Student: What is the target, and where does the binder sit?

Tutor: It is a nucleotidyltransferase family protein from Rhodospirillales. The site is a strand, its flanking loops and neighboring helices.

Student: Here is the target sequence: MSSTVAAIILAGGASRRMGAVNKLLLEWRGKPVICHVAETAISSRAGQTIVVTGHDDAAIVRALDGMALRIVHNPHFDEGLSTSLATGVTALGKDETGAAILLADMPMLHVDTLNTLIDVFVDGQGRMICVPVCQGRRGNPVLWPRHCFSDILQLVGDRGARNLMTTFKDQVREISCTDDGVLKDFDSPDDIA

And the starting design, a 63-residue minibinder: MNEDEIEISYERKGNQILFVFKYEEHRVYNSWDLRKLGHPVTKEDIQRQLEKFKQEFIDYVRQ

Co-folded model of the target and the binder:
Amino acid sequence: MSSTVAAIILAGGASRRMGAVNKLLLEWRGKPVICHVAETAISSRAGQTIVVTGHDDAAIVRALDGMALRIVHNPHFDEGLSTSLATGVTALGKDETGAAILLADMPMLHVDTLNTLIDVFVDGQGRMICVPVCQGRRGNPVLWPRHCFSDILQLVGDRGARNLMTTFKDQVREISCTDDGVLKDFDSPDDIA
Amino acid sequence: MNEDEIEISYERKGNQILFVFKYEEHRVYNSWDLRKLGHPVTKEDIQRQLEKFKQEFIDYVRQ
Repeated sequence: MSSTVAAIILAGGASRRMGAVNKLLLEWRGKPVICHVAETAISSRAGQTIVVTGHDDAAIVRALDGMALRIVHNPHFDEGLSTSLATGVTALGKDETGAAILLADMPMLHVDTLNTLIDVFVDGQGRMICVPVCQGRRGNPVLWPRHCFSDILQLVGDRGARNLMTTFKDQVREISCTDDGVLKDFDSPDDIA
Repeated sequence: MNEDEIEISYERKGNQILFVFKYEEHRVYNSWDLRKLGHPVTKEDIQRQLEKFKQEFIDYVRQ
């Protein structure tokens, strides 16, 4: 049986630390921050890539122009991260056995790391939540089995999927990696230099 | 859901066609890579792909 993982990129939140500028649209290494994350997902073994937008939807759509992905707008993006996650999971077809949840502000993730996570997930028959660990810390992306999707859809507010890992603690597989891109988000214009 | 109220548009940008679907608050954008066709795209090809993406949009909205 073929296991298919979708990549879901959460890009719905507003960046308040950057004032009026959406940090996902800031140029880093020759292109917008979100484009790095999208290219990593598209180049991976994920079967499709879905970007969930919210704040600055039109600008994000323009930044992703020409990329082989699907964009789904979350009109409830200001009601918490759970709404963007639910939007992405709802957009999946029936054939995906899991989803890799990527954060749009983490452009330093290597494609090889994402592929390792996907491979471990598929080797485990899509039964285990797969989370990267680097320097003793759990990072992103997290791979979620389809059987968790109904619980994801019940999340409310700003609670992300973190609470579900506690609920499903016996089904969490940690994958050690040296890629600290699983821990690093894009926080400031100084990262551009 | 009233399928006749779905706002549908598309635009060709080089080797890509971007399909846009809107219904009430829902917005979905699908990029289609023409290089994978193996032949020049026809109007019939575009209509067939539009219907496929439209059905995916309908399924998403109805969930």

How do they meet?

Tutor: The binder's third strand pairs with the target's, its R27, Y29 and S31 making backbone hydrogen bonds to target H73, I71 and L69. Binder Y60, on a helix, lies against target V72, T90 and A91. Every structure and outcome here is computed, not measured. Each trial changes the incumbent, the best design so far.

Student: Is predicted binding up, down or flat after Y29L?

Tutor: Flat, so the starting design stays. Leucine keeps the backbone pairing but gives up tyrosine's hydrogen bond to target D57 and its contact with V61 and I71. New bonds from binder R27 to D57 and binder Q16 to target G66 may compensate.

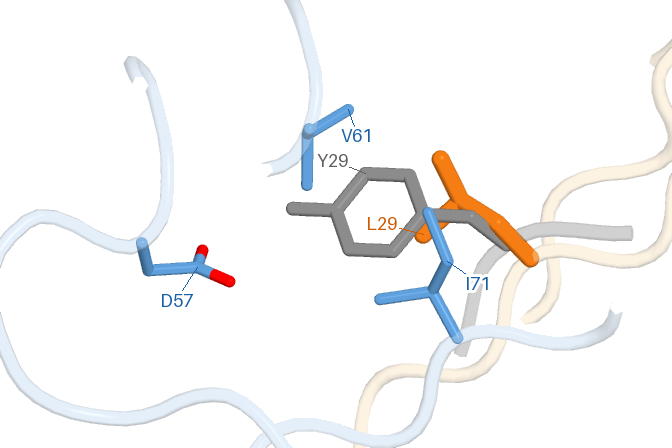
Y29L beside target D57, V61 and I71, with the old side chain gray, the new one orange and target residues blue. Dashes in these pictures mark polar contacts in a single prediction; the text follows the consensus of the predictions, so the two can differ.

Student: Would you label Y60L/Q63S a gain, a loss or neutral for predicted binding?

Tutor: Neutral, and it is not kept. Leucine still covers target T90 and A91, though not V72. Serine, at the binder's tip, loses glutamine's hydrogen bond to the T90 backbone. Together these losses seem tolerable.

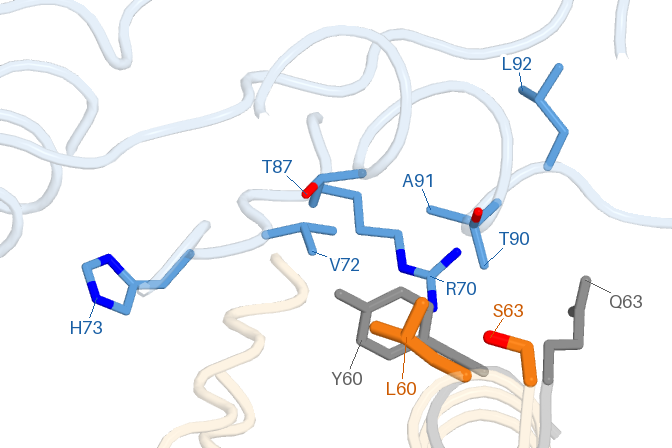
Y60L/Q63S with target R70, V72, H73, T87, T90, A91 and L92.

Student: Is the binder improved by N30D?

Tutor: It appears so, with a large predicted gain. Asparagine, on the pairing strand, only grazes target L69 and R70. Aspartate is similar in size but negative, and rests against R70 in a salt bridge, which probably explains the gain. N30D enters the incumbent.

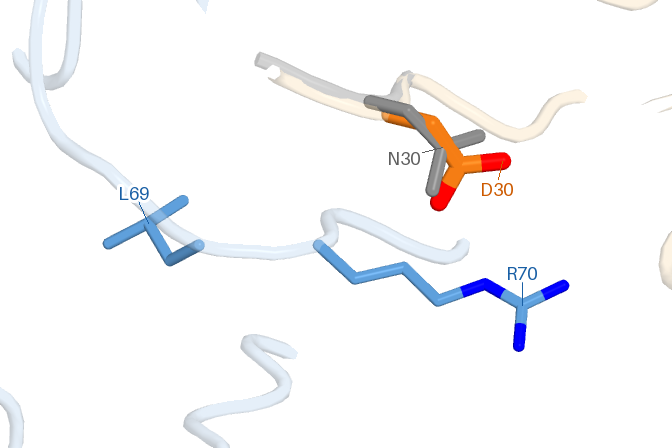
N30D with target L69 and R70.

Student: Does Y29F come out as affinity-enhancing, affinity-reducing or neutral?

Tutor: Strongly affinity-reducing in the prediction, so Y29 stays. The ring still meets target V61 and I71, but the hydroxyl that bonded to D57 is gone. Leucine lacked it too without a penalty, albeit before N30D, so that bond alone does not explain the drop.

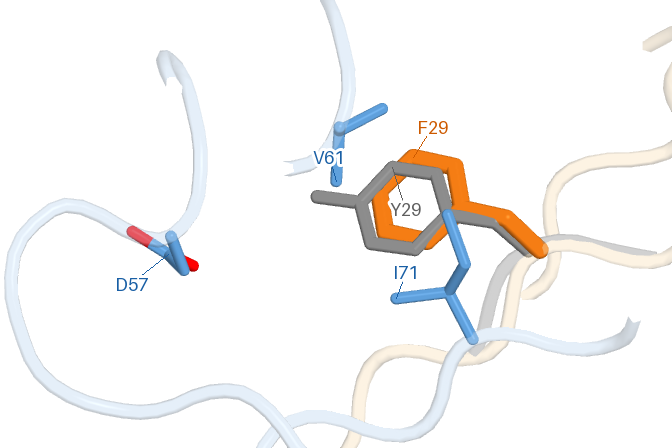
Y29F with target D57, V61 and I71.

Student: Would Q63D be expected to mature affinity?

Tutor: No, it erodes predicted affinity and is dropped. Aspartate still touches target T90 but cannot donate a hydrogen bond to its backbone. The earlier serine variant also lost that bond, so the added negative charge may be the greater problem.

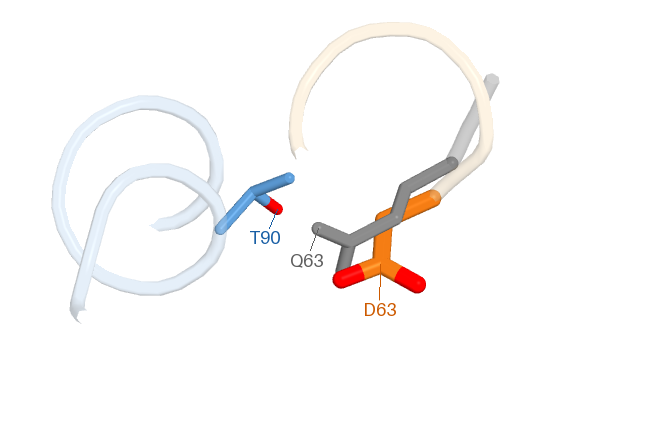
Q63D with target T90.

Student: Hypothetically, would the design hold the target more tightly or more loosely with Y60N?

Tutor: Much more loosely, by prediction, so Y60 stays. The variant cannot be placed reliably on the target, leaving no new contacts to read. A small polar amide is presumably poor cover for the largely nonpolar patch of target V72, T90 and A91.

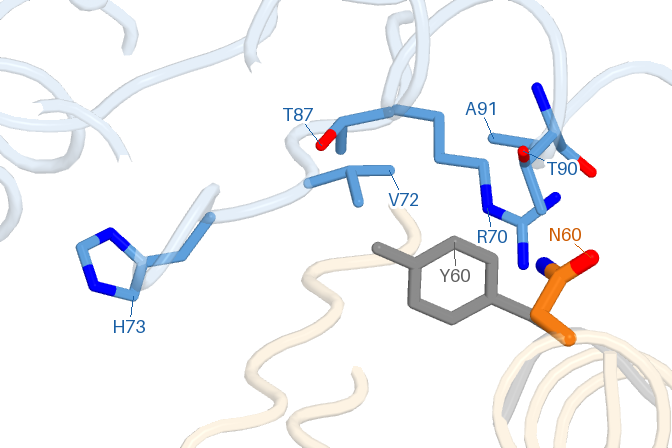
Y60N laid onto the earlier design's pose, with target R70, V72, H73, T87, T90 and A91.

Student: After Q16M, does predicted binding go up, down or stay flat?

Tutor: Up, by a lot. Glutamine, on the binder's second strand, only brushes the target loop of G66, M67 and A68. Methionine settles against G66 and A68, where a flexible, nonpolar chain plausibly suits the exposed surface of these small residues. Q16M joins N30D in the incumbent.

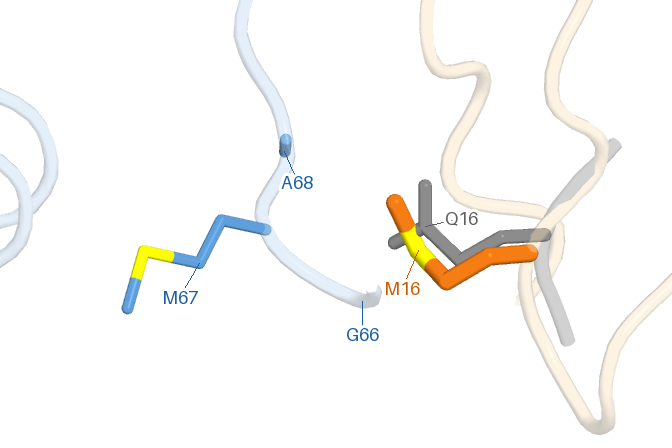
Q16M with target G66, M67 and A68.

Student: And K36E/Y60V: gain, loss or neutral?

Tutor: A large predicted loss, and neither change is kept. Binder loop position 36 has no lasting target contact with either side chain. Valine at 60 reaches only target A91, abandoning V72 and T90. That makes its short reach the likelier cause, though the charge reversal at 36 could contribute.

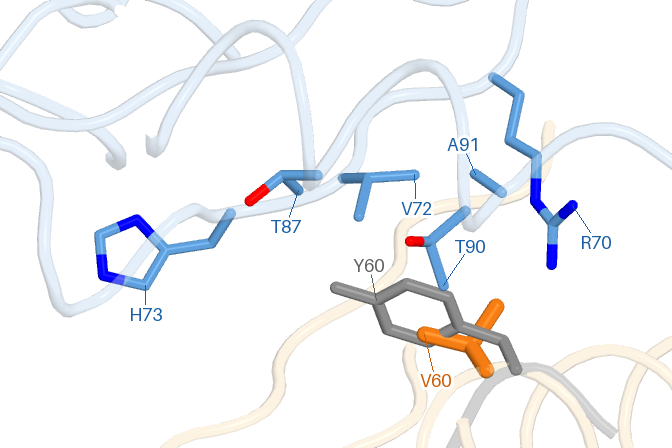
Y60V with target R70, V72, H73, T87, T90 and A91.

Student: Does L18R improve the binder?

Tutor: It appears so; predicted binding rises. Leucine, on the second strand, makes no consistent contact. The longer, positive arginine forms a salt bridge with target D65 and a hydrogen bond to the V61 backbone. These seem to outweigh a lost bridge between binder R27 and target D57. L18R is carried forward.

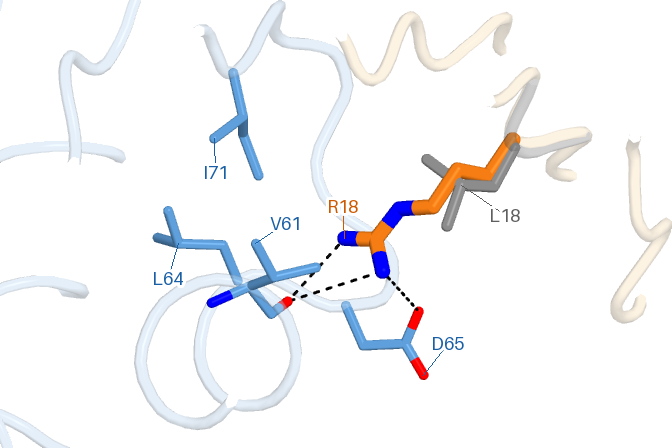
L18R with target V61, L64, D65 and I71.

Student: How would you classify D30W for affinity?

Tutor: As affinity-reducing in the prediction, so D30 stays. Tryptophan still leans on target R70 but cannot form the salt bridge. Alongside the asparagine result, this suggests that charge matters more here than contact alone.

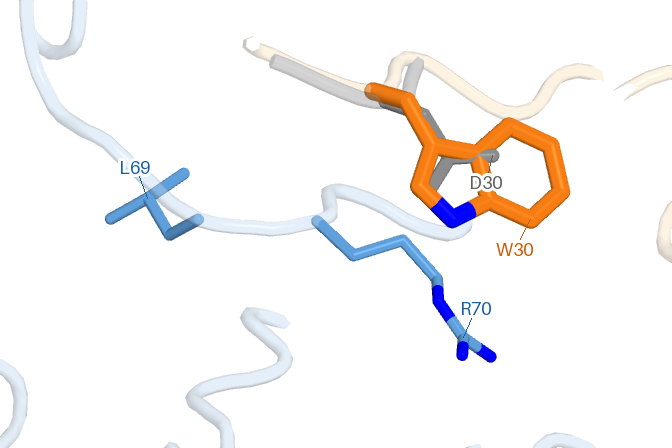
D30W with target L69 and R70.

Student: Would M16K/Y29R count as affinity-maturing?

Tutor: No, predicted affinity erodes sharply, and the incumbent stands. Lysine hydrogen-bonds to the target G66 backbone but leaves A68. Arginine bridges to target D57 and keeps the strand pairing, but its side chain leaves I71. Binder R18 also loses its bond to target V61. The new polar bonds apparently fail to repay these losses, though neither change can be blamed alone.

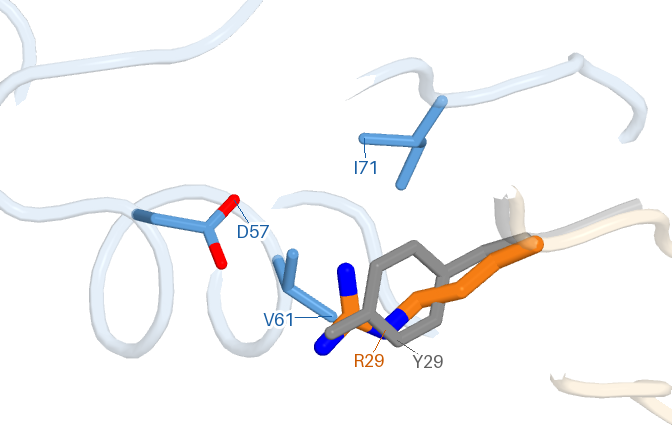
Y29R with target D57, V61 and I71.

Student: Suppose the design carries R18M/V28K. Would it be a stronger binder or a weaker one?

Tutor: Far weaker, as modelled, so both changes are discarded. No dependable bound arrangement emerges. Methionine cannot reproduce arginine's bonds to target D65 and V61, while lysine brings a positive charge where valine lay against target R70 and V72. Either could be responsible.

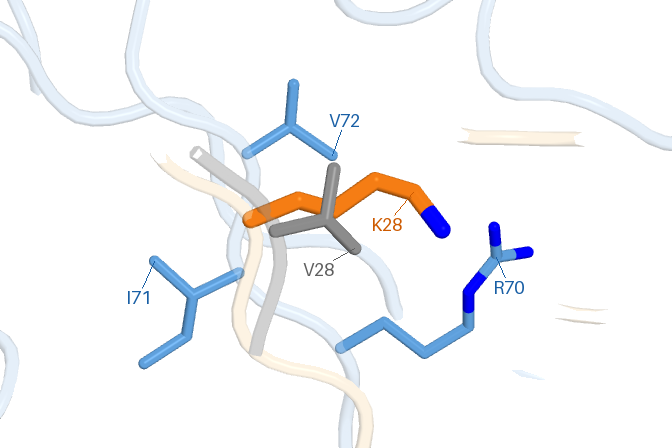
V28K with target R70, I71 and V72.

Student: Up, down or flat with R27K?

Tutor: Flat in the prediction, and R27 stays. Lysine preserves the backbone bond to target H73, adds side-chain contact with it and forms a salt bridge to D57. The contacts do not explain why this brings no gain.

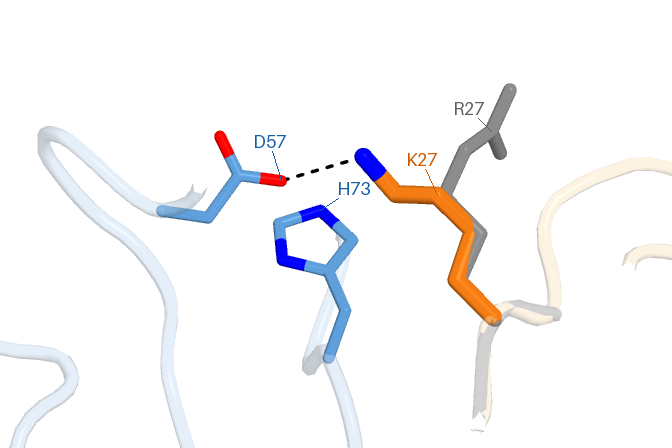
R27K with target D57 and H73.

Student: Which label fits V28L/S31W: gain, loss or neutral?

Tutor: Loss, a large predicted one, so neither is kept. Leucine touches target R70 but no longer V72. Tryptophan spreads across target D65, G66 and M67, losing serine's hydrogen bonds to the M67 and L69 backbones. Binder M16 slips off G66, and binder R18 loses its bond to V61. The bulky ring may crowd the loop, but its effect cannot be separated from leucine's.

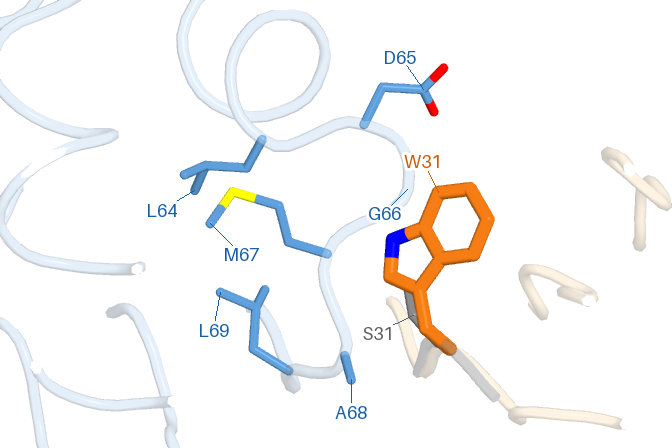
S31W with target L64, D65, G66, M67, A68 and L69.

Student: Is the design improved by Y10Q/V28I?

Tutor: It appears so; predicted binding is stronger, and both enter the incumbent. Position 10, on the binder's first strand, has no regular target contact before or after. Isoleucine retains valine's contacts with target R70 and V72, while binder S31 loses its bond to M67. A slightly larger side chain with valine's strand-favoring branch may fit better, but the contacts show no clear cause, and neither change is tested alone.

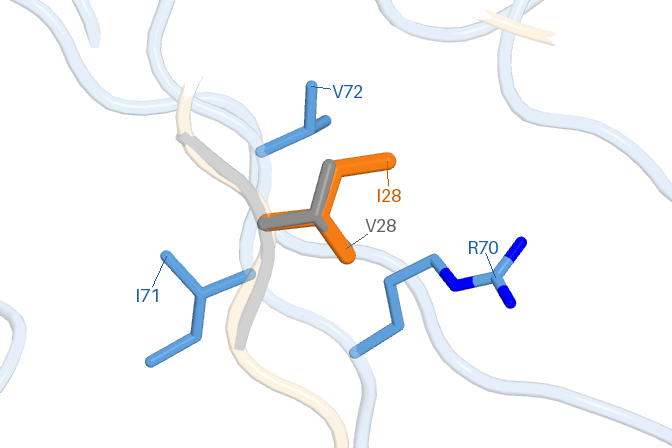
V28I with target R70, I71 and V72.

Student: Is S31D affinity-enhancing, affinity-reducing or neutral?

Tutor: Markedly affinity-reducing, by prediction, so S31 stays. The backbone bond to target L69 survives, but binder R18 loses its bond to V61 and binder D30 no longer lies snugly against R70. Binder R27 gains contacts with target D57 and H73, to no avail. A negative charge near the loop's backbone carbonyls may shift the fit.

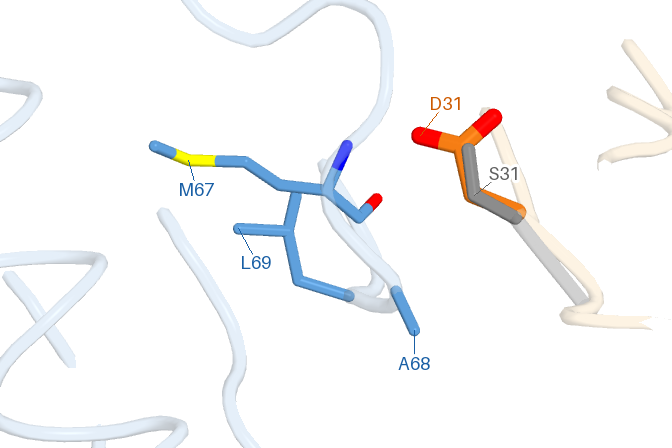
S31D with target M67, A68 and L69.

Student: On this incumbent, would R27K mature affinity?

Tutor: No, predicted affinity stays flat, and R27 is retained. Lysine again keeps the backbone pairing, touches target H73 and bridges to D57. Either positive side chain seems acceptable here.

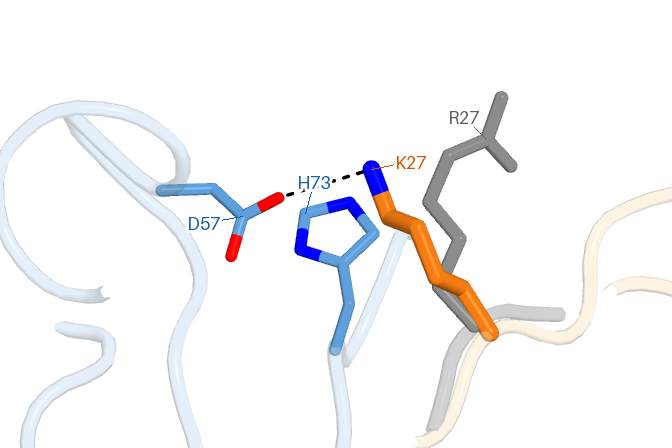
R27K with target D57 and H73.

Student: Which design is best overall?

Tutor: The one carrying Y10Q/Q16M/L18R/V28I/N30D, with a confidently modelled interface and far better predicted binding than the start: MNEDEIEISQERKGNMIRFVFKYEEHRIYDSWDLRKLGHPVTKEDIQRQLEKFKQEFIDYVRQ

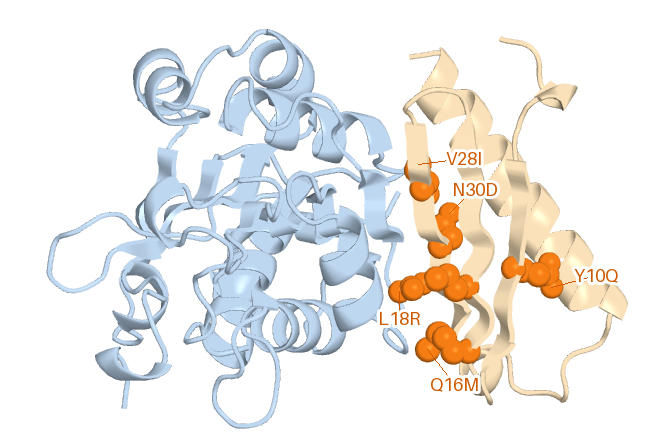
The final complex, with the target pale blue, the binder pale orange and side chains that differ from the start as orange spheres.

Student: So what does this target want from a binder?

Tutor: The predictions favor a strand paired through binder positions 27, 29 and 31, with charges matched on either side. Aspartate at 30 meets target R70, as does binder E56 in the final design. Arginine at 18 meets target D65, as does binder K13.

They also favor nonpolar cover: methionine at 16 over the target's G66 to A68 loop, isoleucine or valine at 28 against R70 and V72, tyrosine at 29 against V61 and I71, and a large hydrophobic residue at 60 over T90 and A91. Small, neutral serine suits 31, glutamine serves at 63, and 27 accepts arginine or lysine.

They disfavor aspartate at 31 or 63, phenylalanine at 29, giving up the charge at 30 and a small residue at 60. From paired changes only, they also caution against bulk at 31 and positive charge at 16, 28 or 29. An extra salt bridge is no guarantee, since lysine at 27 adds one to target D57 without a predicted gain.